A leucine sitting in a loop between serine and threonine is the most distinctive feature of this binding site, which lies on a flavodoxin-like domain-containing protein from Clostridium. Around it lie aromatic residues, acidic residues and exposed backbone, so a binder meets greasy and polar surface side by side. Every structure and every effect on binding described here comes from a computed interface score, not from an experiment.

Target sequence: MKDIAIFVSSLTGNTQKIADAIKMDLEQKDYSVVMQDSCMIMKTLTNAQFYILCFWCRRASLDDDSKKLLAQYKNIPFLAIGTCGHYPDSDYGYKIKKNITEYINEENLCIDVFLSQGAVFPFSTEHRRNLPAHHPHHLDDDGYARHIESQNHPNETDIKNAIDFLNSYLQDSND
Starting binder sequence: SPEERQKIYKRVLKDFRKVLKKYAKKGATLKQLEKALRELKATYNPEEQAVMQKLMKQFMAQFE

Predicted structure:
Amino acid sequence: MKDIAIFVSSLTGNTQKIADAIKMDLEQKDYSVVMQDSCMIMKTLTNAQFYILCFWCRRASLDDDSKKLLAQYKNIPFLAIGTCGHYPDSDYGYKIKKNITEYINEENLCIDVFLSQGAVFPFSTEHRRNLPAHHPHHLDDDGYARHIESQNHPNETDIKNAIDFLNSYLQDSND
Amino acid sequence: SPEERQKIYKRVLKDFRKVLKKYAKKGATLKQLEKALRELKATYNPEEQAVMQKLMKQFMAQFE
Repeated sequence: MKDIAIFVSSLTGNTQKIADAIKMDLEQKDYSVVMQDSCMIMKTLTNAQFYILCFWCRRASLDDDSKKLLAQYKNIPFLAIGTCGHYPDSDYGYKIKKNITEYINEENLCIDVFLSQGAVFPFSTEHRRNLPAHHPHHLDDDGYARHIESQNHPNETDIKNAIDFLNSYLQDSND
Repeated sequence: SPEERQKIYKRVLKDFRKVLKKYAKKGATLKQLEKALRELKATYNPEEQAVMQKLMKQFMAQFE
């Protein structure tokens, strides 16, 4: 049995960067860690004392591979740590956290949700920017500024904040 | 075997991310990126093709 299991879903690498840093930090603190890709369906469930779900966002919720991973588990407490293209400290960021909390709580237990901004690839920016100005998905000037800022994320501060977030819950467990 | 499936997934994912990064840096269009991914997929065996198809579907869904 491992101390910590980390399940990672990451399409473009944003979430992978945070998950790798978390794993390294935990191992430097002498936790035994297993890290698995969420898309890998296993015959035997991973057994650990603490479970971390590293996700990316799709349509203001968990990505599909994270949802498939959760479907394999029941009544498990998960700490969720992930990335989105939007500002985490915003009404939309809070909506994402609420949706993810509700989704995990359907069959499992959501301990808490951490959200970092992650880089939006230029293809998304250019595609939406080139839509007609009246199009529902057109990227206005505020959205464009958000996409430009996303290129700086996830950064070292985001990673530190994710690690601090995790450690606040590990310290509670040890107490 | 689960180990072989994981190796294939990791290799294809690495290739996928490399193409994304390369074409983003070049200022390519989405159509140019999609063509590059289809051409790369065509060089794969069937199991690798299935993984690339999944990754492409996940990525392209954001543009629909």

The leucine is the target's L11. In the starting model, the binder's three helices surround it with F16 from helix 1 and L55, Q58 and F59 from helix 3. Further along helix 1, L20 and A24 meet the target's F121, P122 and F123, while L33 of helix 2 also reaches F123. Polar contacts frame this core: binder K10 pairs with the target's D37, K54 with D65, and R17 hydrogen-bonds to the backbone of S10 and L11. At the end of helix 3, F63 packs against F123, S124 and H127. This design is the first parent sequence.

Step 1 combines F16->W/K21->R/F59->I. F16 and F59 both pack on the target's L11, F59 also touches T12, and K21 only grazes F121. The triple mutant is predicted to bind far worse, and the parent sequence stands. W16 now just brushes L11, R21 has no lasting contact, and I59 touches L11, T12 and F121. The whole binder also sits differently, so the loss cannot be assigned to one mutation.

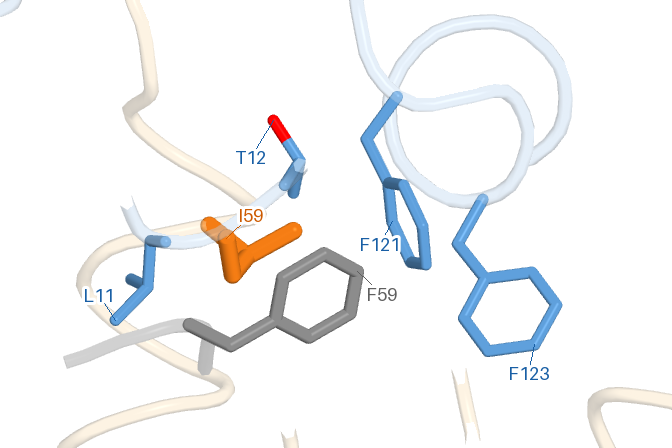
Close-up of F59->I, with the old side chain in gray, the new one in orange and the target's L11, T12, F121 and F123 in blue. Here and below, any dashes link polar atoms that lie close in one sampled model; the discussion ignores those that don't recur across predictions.

Step 2 makes Y9->R/L20->I/F59->N. On helix 1, Y9 packs on the target's D37, C39 and M40 and L20 on F121; on helix 3, F59 covers L11 and T12. The predicted effect is strongly negative, so the parent sequence is kept. The model gives no trustworthy placement, and new contacts cannot be read. Polar N59 may suit L11 poorly, but the three mutations are not separated.

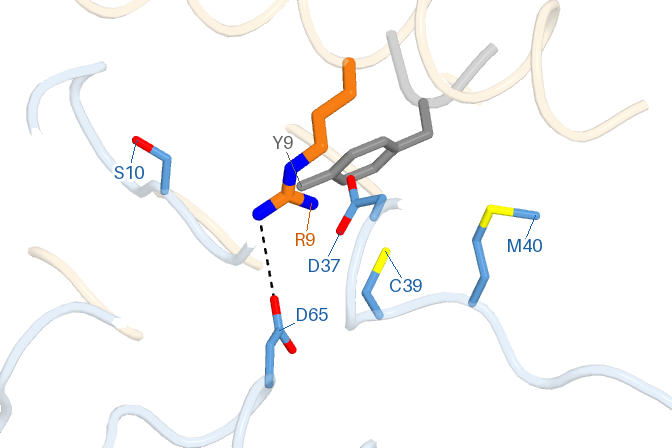
Close-up of Y9->R beside the target's S10, D37, C39, M40 and D65.

Step 3 brings P2->E/K10->R/V19->T, all on helix 1. P2 and V19 have no steady contact with the target, while K10 forms a salt bridge with D37. The combination is expected to enhance affinity and becomes the parent sequence, with all three mutations carried forward. E2 packs on the target's M42 and hydrogen-bonds to the backbone of K43. R10 keeps the D37 salt bridge and adds a hydrogen bond to Q16, plausibly because arginine offers more hydrogen-bonding groups than lysine. T19 still touches nothing, and the share due to each mutation is unknown.

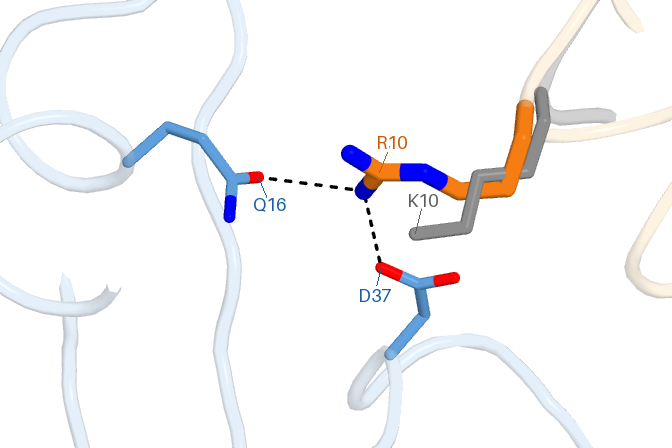
Close-up of K10->R beside the target's Q16 and D37.

Step 4 tests L20->E alone, in the middle of helix 1, where the leucine packs on the target's F121. The mutant is far inferior by the score, and L20 stays. E20 still touches F121 and F123 and even hydrogen-bonds to the backbone of F123, but binder Y9 loses D37 and C39. A likely reason is the cost of placing a negative charge among phenylalanines.

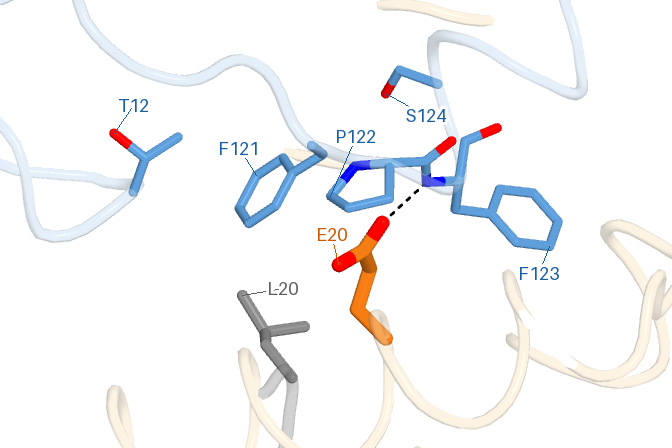
Close-up of L20->E beside the target's T12, F121, P122, F123 and S124.

Step 5 joins R10->Q/L13->V/L33->D. R10 holds the target's Q16 and D37, L13 lightly touches S10 and L11, and L33 on helix 2 packs on F123. This set is expected to reduce affinity severely; the parent sequence is unchanged. No reliable complex is modelled. Neutral Q10 cannot form a salt bridge and D33 would bring charge to an aromatic residue, so either could contribute.

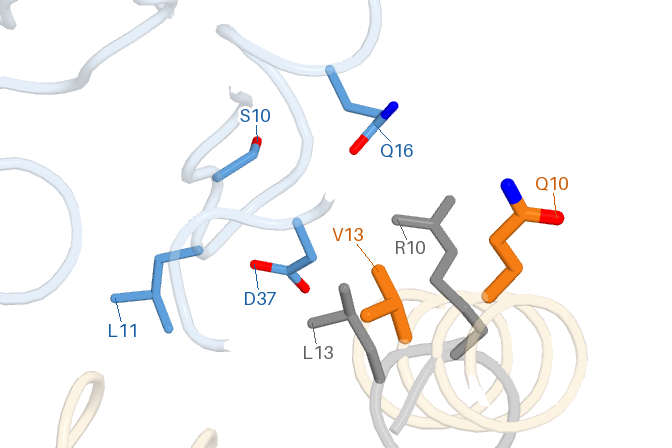
Close-up of R10->Q and L13->V beside the target's S10, L11, Q16 and D37.

Step 6 changes E64->A in the loop at the binder's C-terminus, where the glutamate has no steady contact with the target. By the score the two are about equal, and E64 is retained. A64 makes no contact either, although binder L30 loses its packing on F123. With no contact at position 64 to lose, a neutral result is unsurprising.

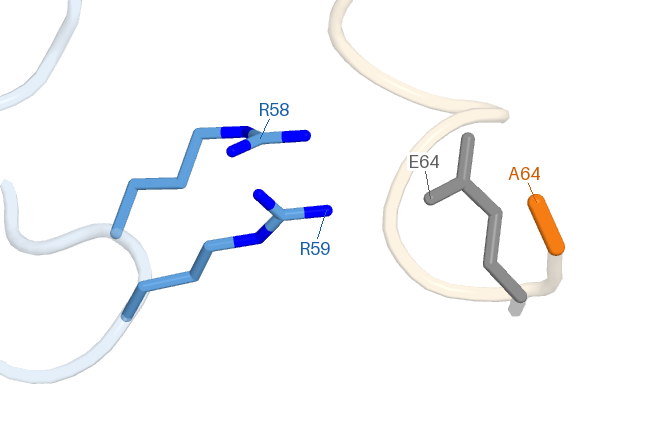
Close-up of E64->A beside the target's R58 and R59.

Step 7 replaces E2->F near the start of helix 1. E2 packs on the target's M42 and hydrogen-bonds to the backbone of K43. Predicted affinity hardly moves, and the parent sequence keeps E2. F2 packs on Q36, M40 and M42, while binder Q6 gains a hydrogen bond to the backbone of D37. The added hydrophobic contact may roughly offset the lost polar one.

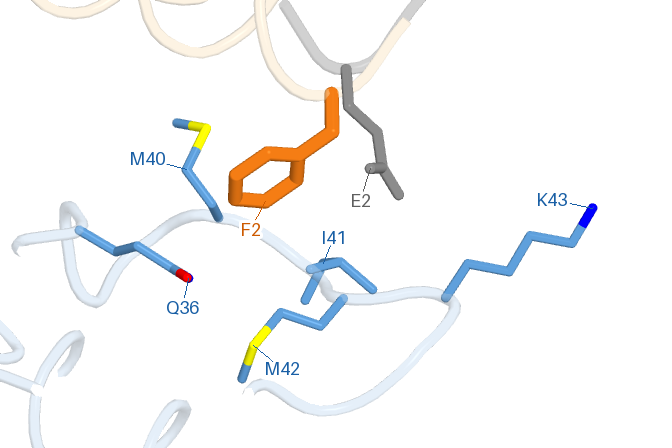
Close-up of E2->F beside the target's Q36, M40, I41, M42 and K43.

Step 8 makes L20->V/A24->M/A61->K. L20 packs on the target's F121, A24 on F121, P122 and F123, and A61 on helix 3 barely meets R58. The triple mutant is predicted to bind much worse and is not adopted. V20 loses its target contact, M24 keeps only P122 and F123, and K61 lightly touches R58 and D64. Valine's shorter side chain may leave F121 uncovered, but the other changes could matter as well.

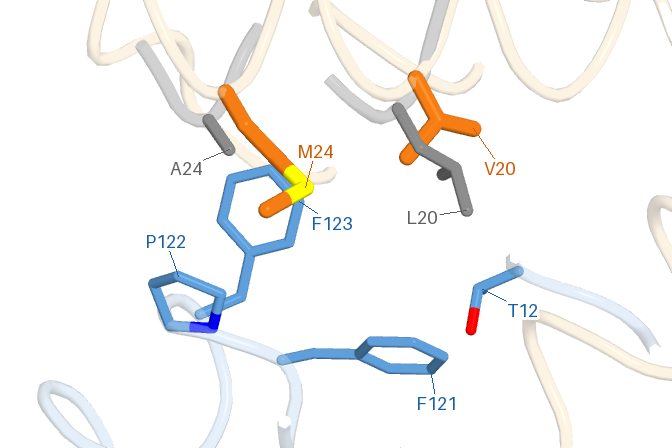
Close-up of A24->M and L20->V beside the target's T12, F121, P122 and F123.

Step 9 tries L13->A/L20->F/L33->I. L13 grazes the target's S10 and L11, L20 packs on F121, and L33 on F123. The predicted effect is again heavily negative, leaving the parent sequence in place. A13 touches nothing, F20 reaches T12 and F121, and I33 shifts to F121. Meanwhile binder A24 loses F123, L55 loses L11 and F59 loses T12. The bulk of F20 may disturb these neighbors, though no single mutation is isolated.

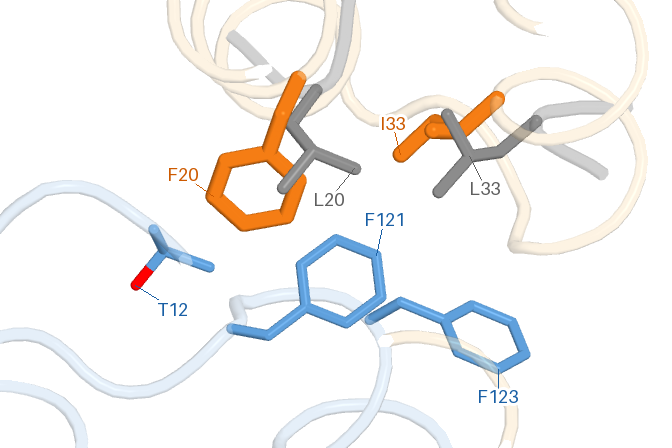
Close-up of L20->F and L33->I beside the target's T12, F121 and F123.

Step 10 shortens E2->D, at the position that contacts the target's M42 and the backbone of K43. The score finds no real difference, and E2 remains. D2 makes the same contacts, as might be expected from a residue with the same charge and only a slightly shorter side chain.

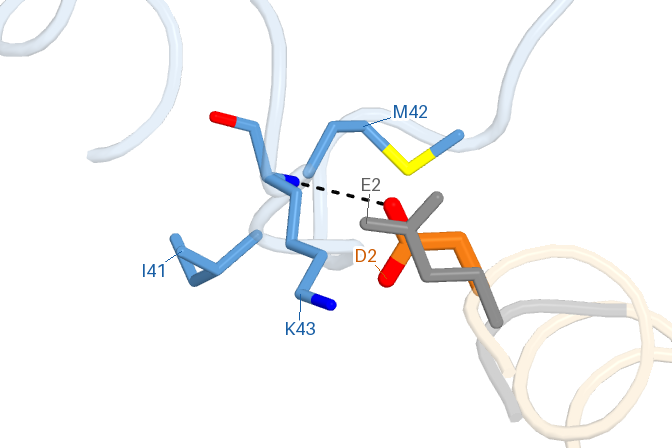
Close-up of E2->D beside the target's I41, M42 and K43.

Step 11 combines R17->Q/Q58->E/A61->P. R17 hydrogen-bonds to S10 and to the backbone of S10 and L11, and packs on T12, G13 and Q16. Q58 packs on L11 and hydrogen-bonds to D65; A61 barely touches the target's R58. Predicted binding is about level, and none of the three is carried forward. Q17 keeps the L11 backbone and T12. E58 touches L11 and W56, and its backbone hydrogen-bonds to the target's R58, but its charge now sits near the like charge of D65. P61 has no steady contact. Gains and losses may cancel.

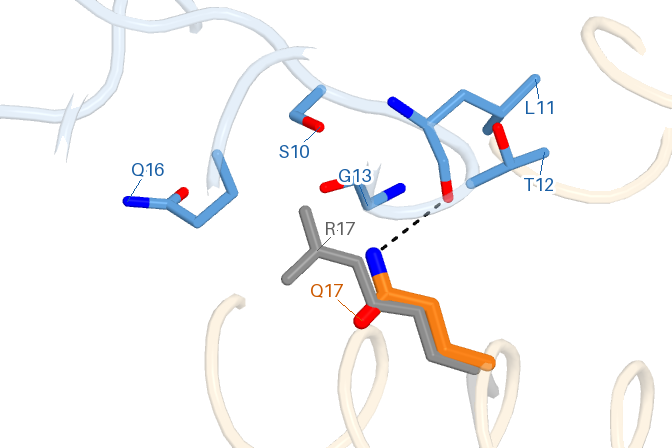
Close-up of R17->Q beside the target's S10, L11, T12, G13 and Q16.

Step 12 makes Q6->N/A28->L/L33->I. Q6 lightly touches the target's M35, D37 and M40, A28 grazes F123, and L33 packs on F123. The variant is inferior by the score, and the parent sequence persists. N6 packs on M40 and L28 still only grazes F123, but I33 moves to F121 and binder A24 loses F123. Weaker cover of F123 is a possible cause, not an isolated one.

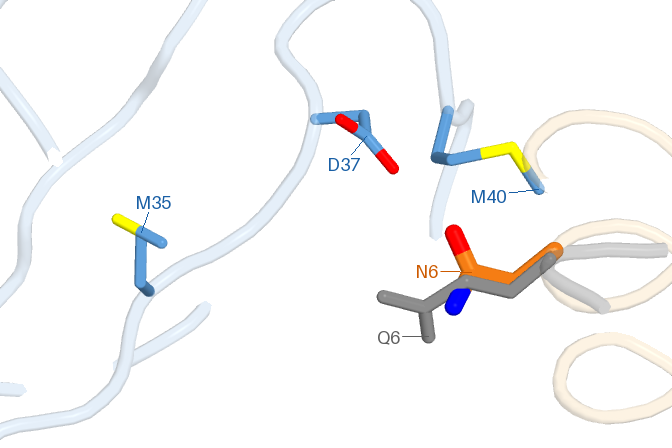
Close-up of Q6->N beside the target's M35, D37 and M40.

Step 13 introduces Y23->R/L30->K/L55->Y, one mutation on each helix. Y23 barely touches the target's F123, L30 packs on it, and L55 packs on L11. Affinity is expected to fall sharply, so all three are dropped. R23 loses contact, while K30 and Y55 keep theirs; binder Y9 loses D37 and A24 loses F123. Two added positive charges near an aromatic patch may be unfavorable, but the mutations cannot be told apart.

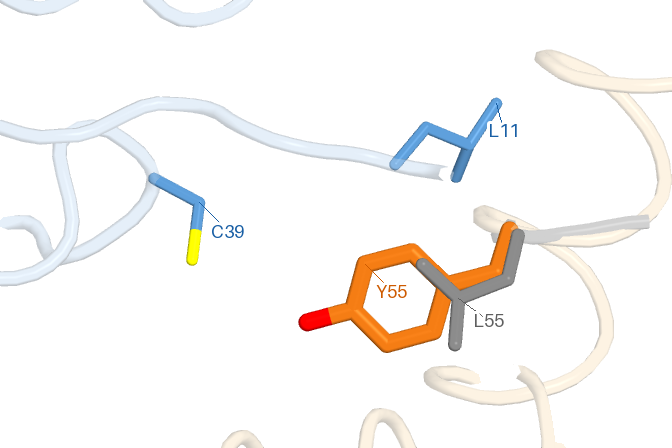
Close-up of L55->Y beside the target's L11 and C39.

Step 14 tests F16->M alone on helix 1, where the phenylalanine packs on the target's L11. The mutant is predicted to bind worse, and F16 stays. M16 has no lasting contact, binder L55 also leaves L11, and R17 loses G13 and Q16. The reduced cover of L11 probably accounts for at least part of the drop.

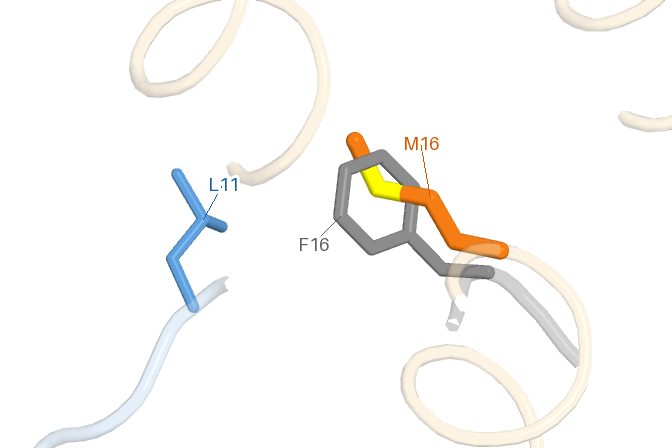
Close-up of F16->M beside the target's L11.

Step 15 changes F63->H alone near the end of helix 3, where the phenylalanine packs on the target's F123, S124 and H127. The mutant is superior by the score and becomes the parent sequence, so H63 is carried forward. H63 packs on S124 and H127, its side chain hydrogen-bonds to S124, and its backbone hydrogen-bonds to H127. Binder L20 and F59 now reach F123, and L30 reaches H127. Histidine probably suits this mixed spot because its ring can both pack and hydrogen-bond.

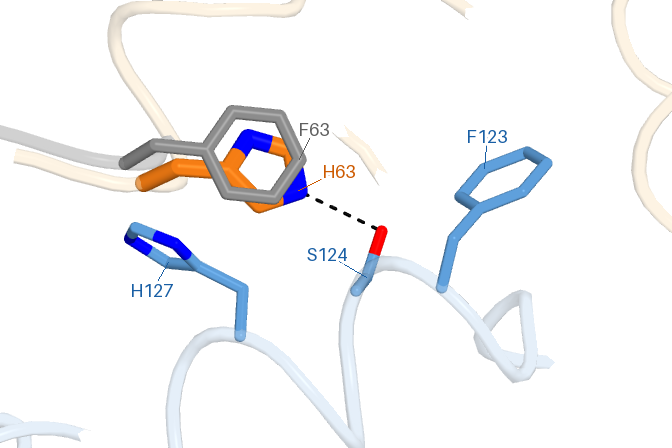
Close-up of F63->H beside the target's F123, S124 and H127.

Step 16 swaps E64->D in the C-terminal loop. In the current parent sequence, E64 forms a salt bridge with the target's R59, and its backbone hydrogen-bonds to H137. The predicted change is negligible, and E64 is kept. D64 retains the backbone bond but loses the salt bridge, perhaps because its side chain is shorter; that salt bridge seems to add little.

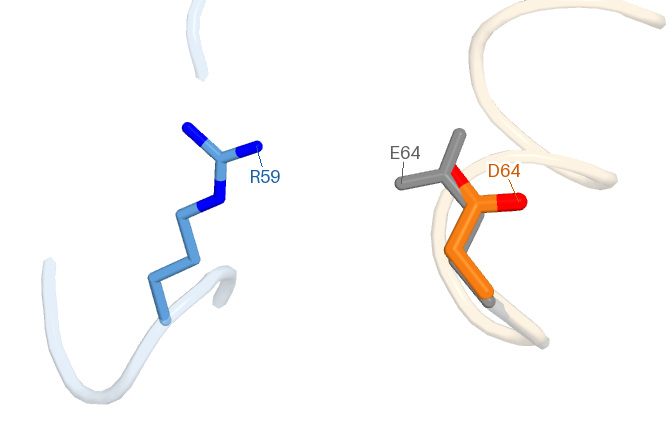
Close-up of E64->D beside the target's R59.

Step 17 places A24->E late in helix 1, where the small alanine packs on the target's F121 and F123. The predicted effect is strongly negative, and A24 is retained. E24 touches only P122, while binder L20 loses F123, L30 loses H127 and H63 loses its hydrogen bond to S124. A larger, charged side chain is probably a poor match for this aromatic surface.

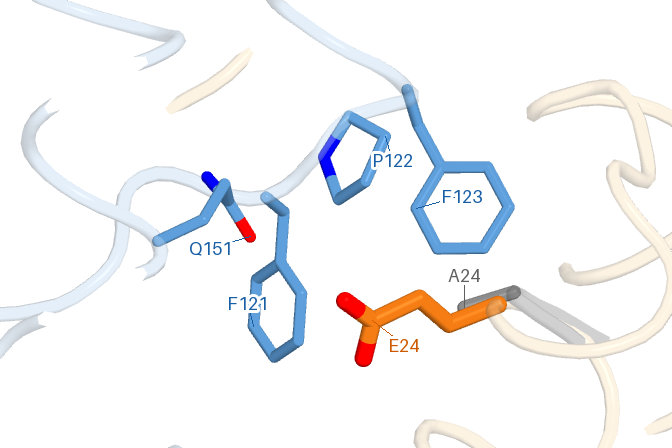
Close-up of A24->E beside the target's F121, P122, F123 and Q151.

Step 18 joins R17->Y/F59->L/E64->Y. R17 binds the target's S10 to Q16 loop region, F59 packs on L11, T12 and F123, and E64 pairs with R59. The triple mutant is predicted to bind far worse, and the parent sequence is unchanged. Y17 still contacts S10, L11, T12, G13 and Q16, L59 touches L11 and F121, and Y64 gains F123 and H127. Binder L20, A24 and L30 each lose a contact, but with so many others kept or gained, the contacts do not clearly explain the size of the drop.

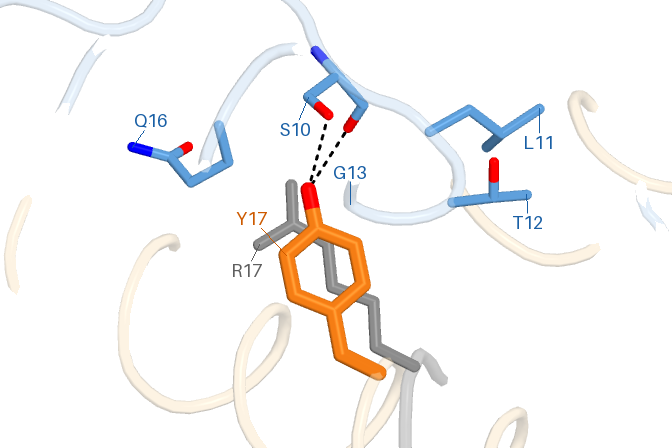
Close-up of R17->Y beside the target's S10, L11, T12, G13 and Q16.

The best design overall is therefore the parent sequence from step 15, which carries P2->E, K10->R, V19->T and F63->H and is predicted to bind far better than the starting design.

Final binder sequence: SEEERQKIYRRVLKDFRKTLKKYAKKGATLKQLEKALRELKATYNPEEQAVMQKLMKQFMAQHE

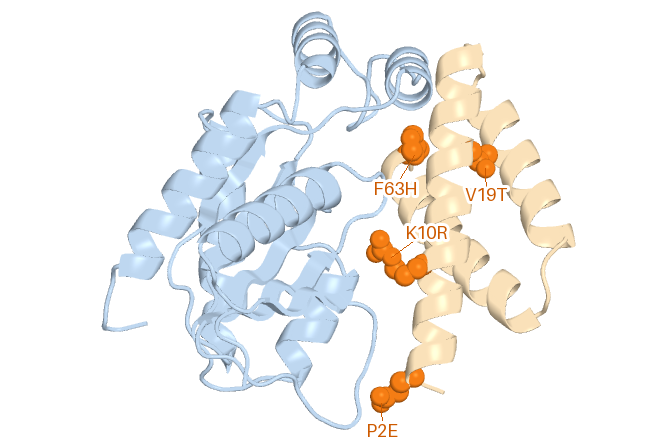
The whole final complex, with the target in pale blue, the binder in pale orange and the side chains that differ from the start as orange spheres.

The predictions favor a binder that covers the target's L11 with hydrophobic side chains, chiefly F16 and F59, helped by L55. F16->M alone is unfavorable, and every replacement of F59 belongs to a losing combination. Against F121 and F123, they favor leucine at 20 and a small alanine at 24. Glutamate alone is strongly unfavorable at either position, while the other substitutions there fail only in company. L33 also appears worth keeping, with the same doubt.

Around this core, the polar positions need partners matched to the target. A positive side chain at 10 suits D37, and arginine also reaches Q16, although its benefit is not separated from that of its companions. R17 serves the S10 to Q16 region, yet glutamine is tolerated there in one combination. Histidine at 63 has the clearest support, as a lone change that improves the prediction beside S124 and H127. Positions 2 and 64 are more forgiving: E, D and F score alike at 2, as do E, A and D at 64. The main thing to avoid is negative charge facing the phenylalanines, followed by any change that uncovers L11. Whether any of these designs binds in reality remains unknown.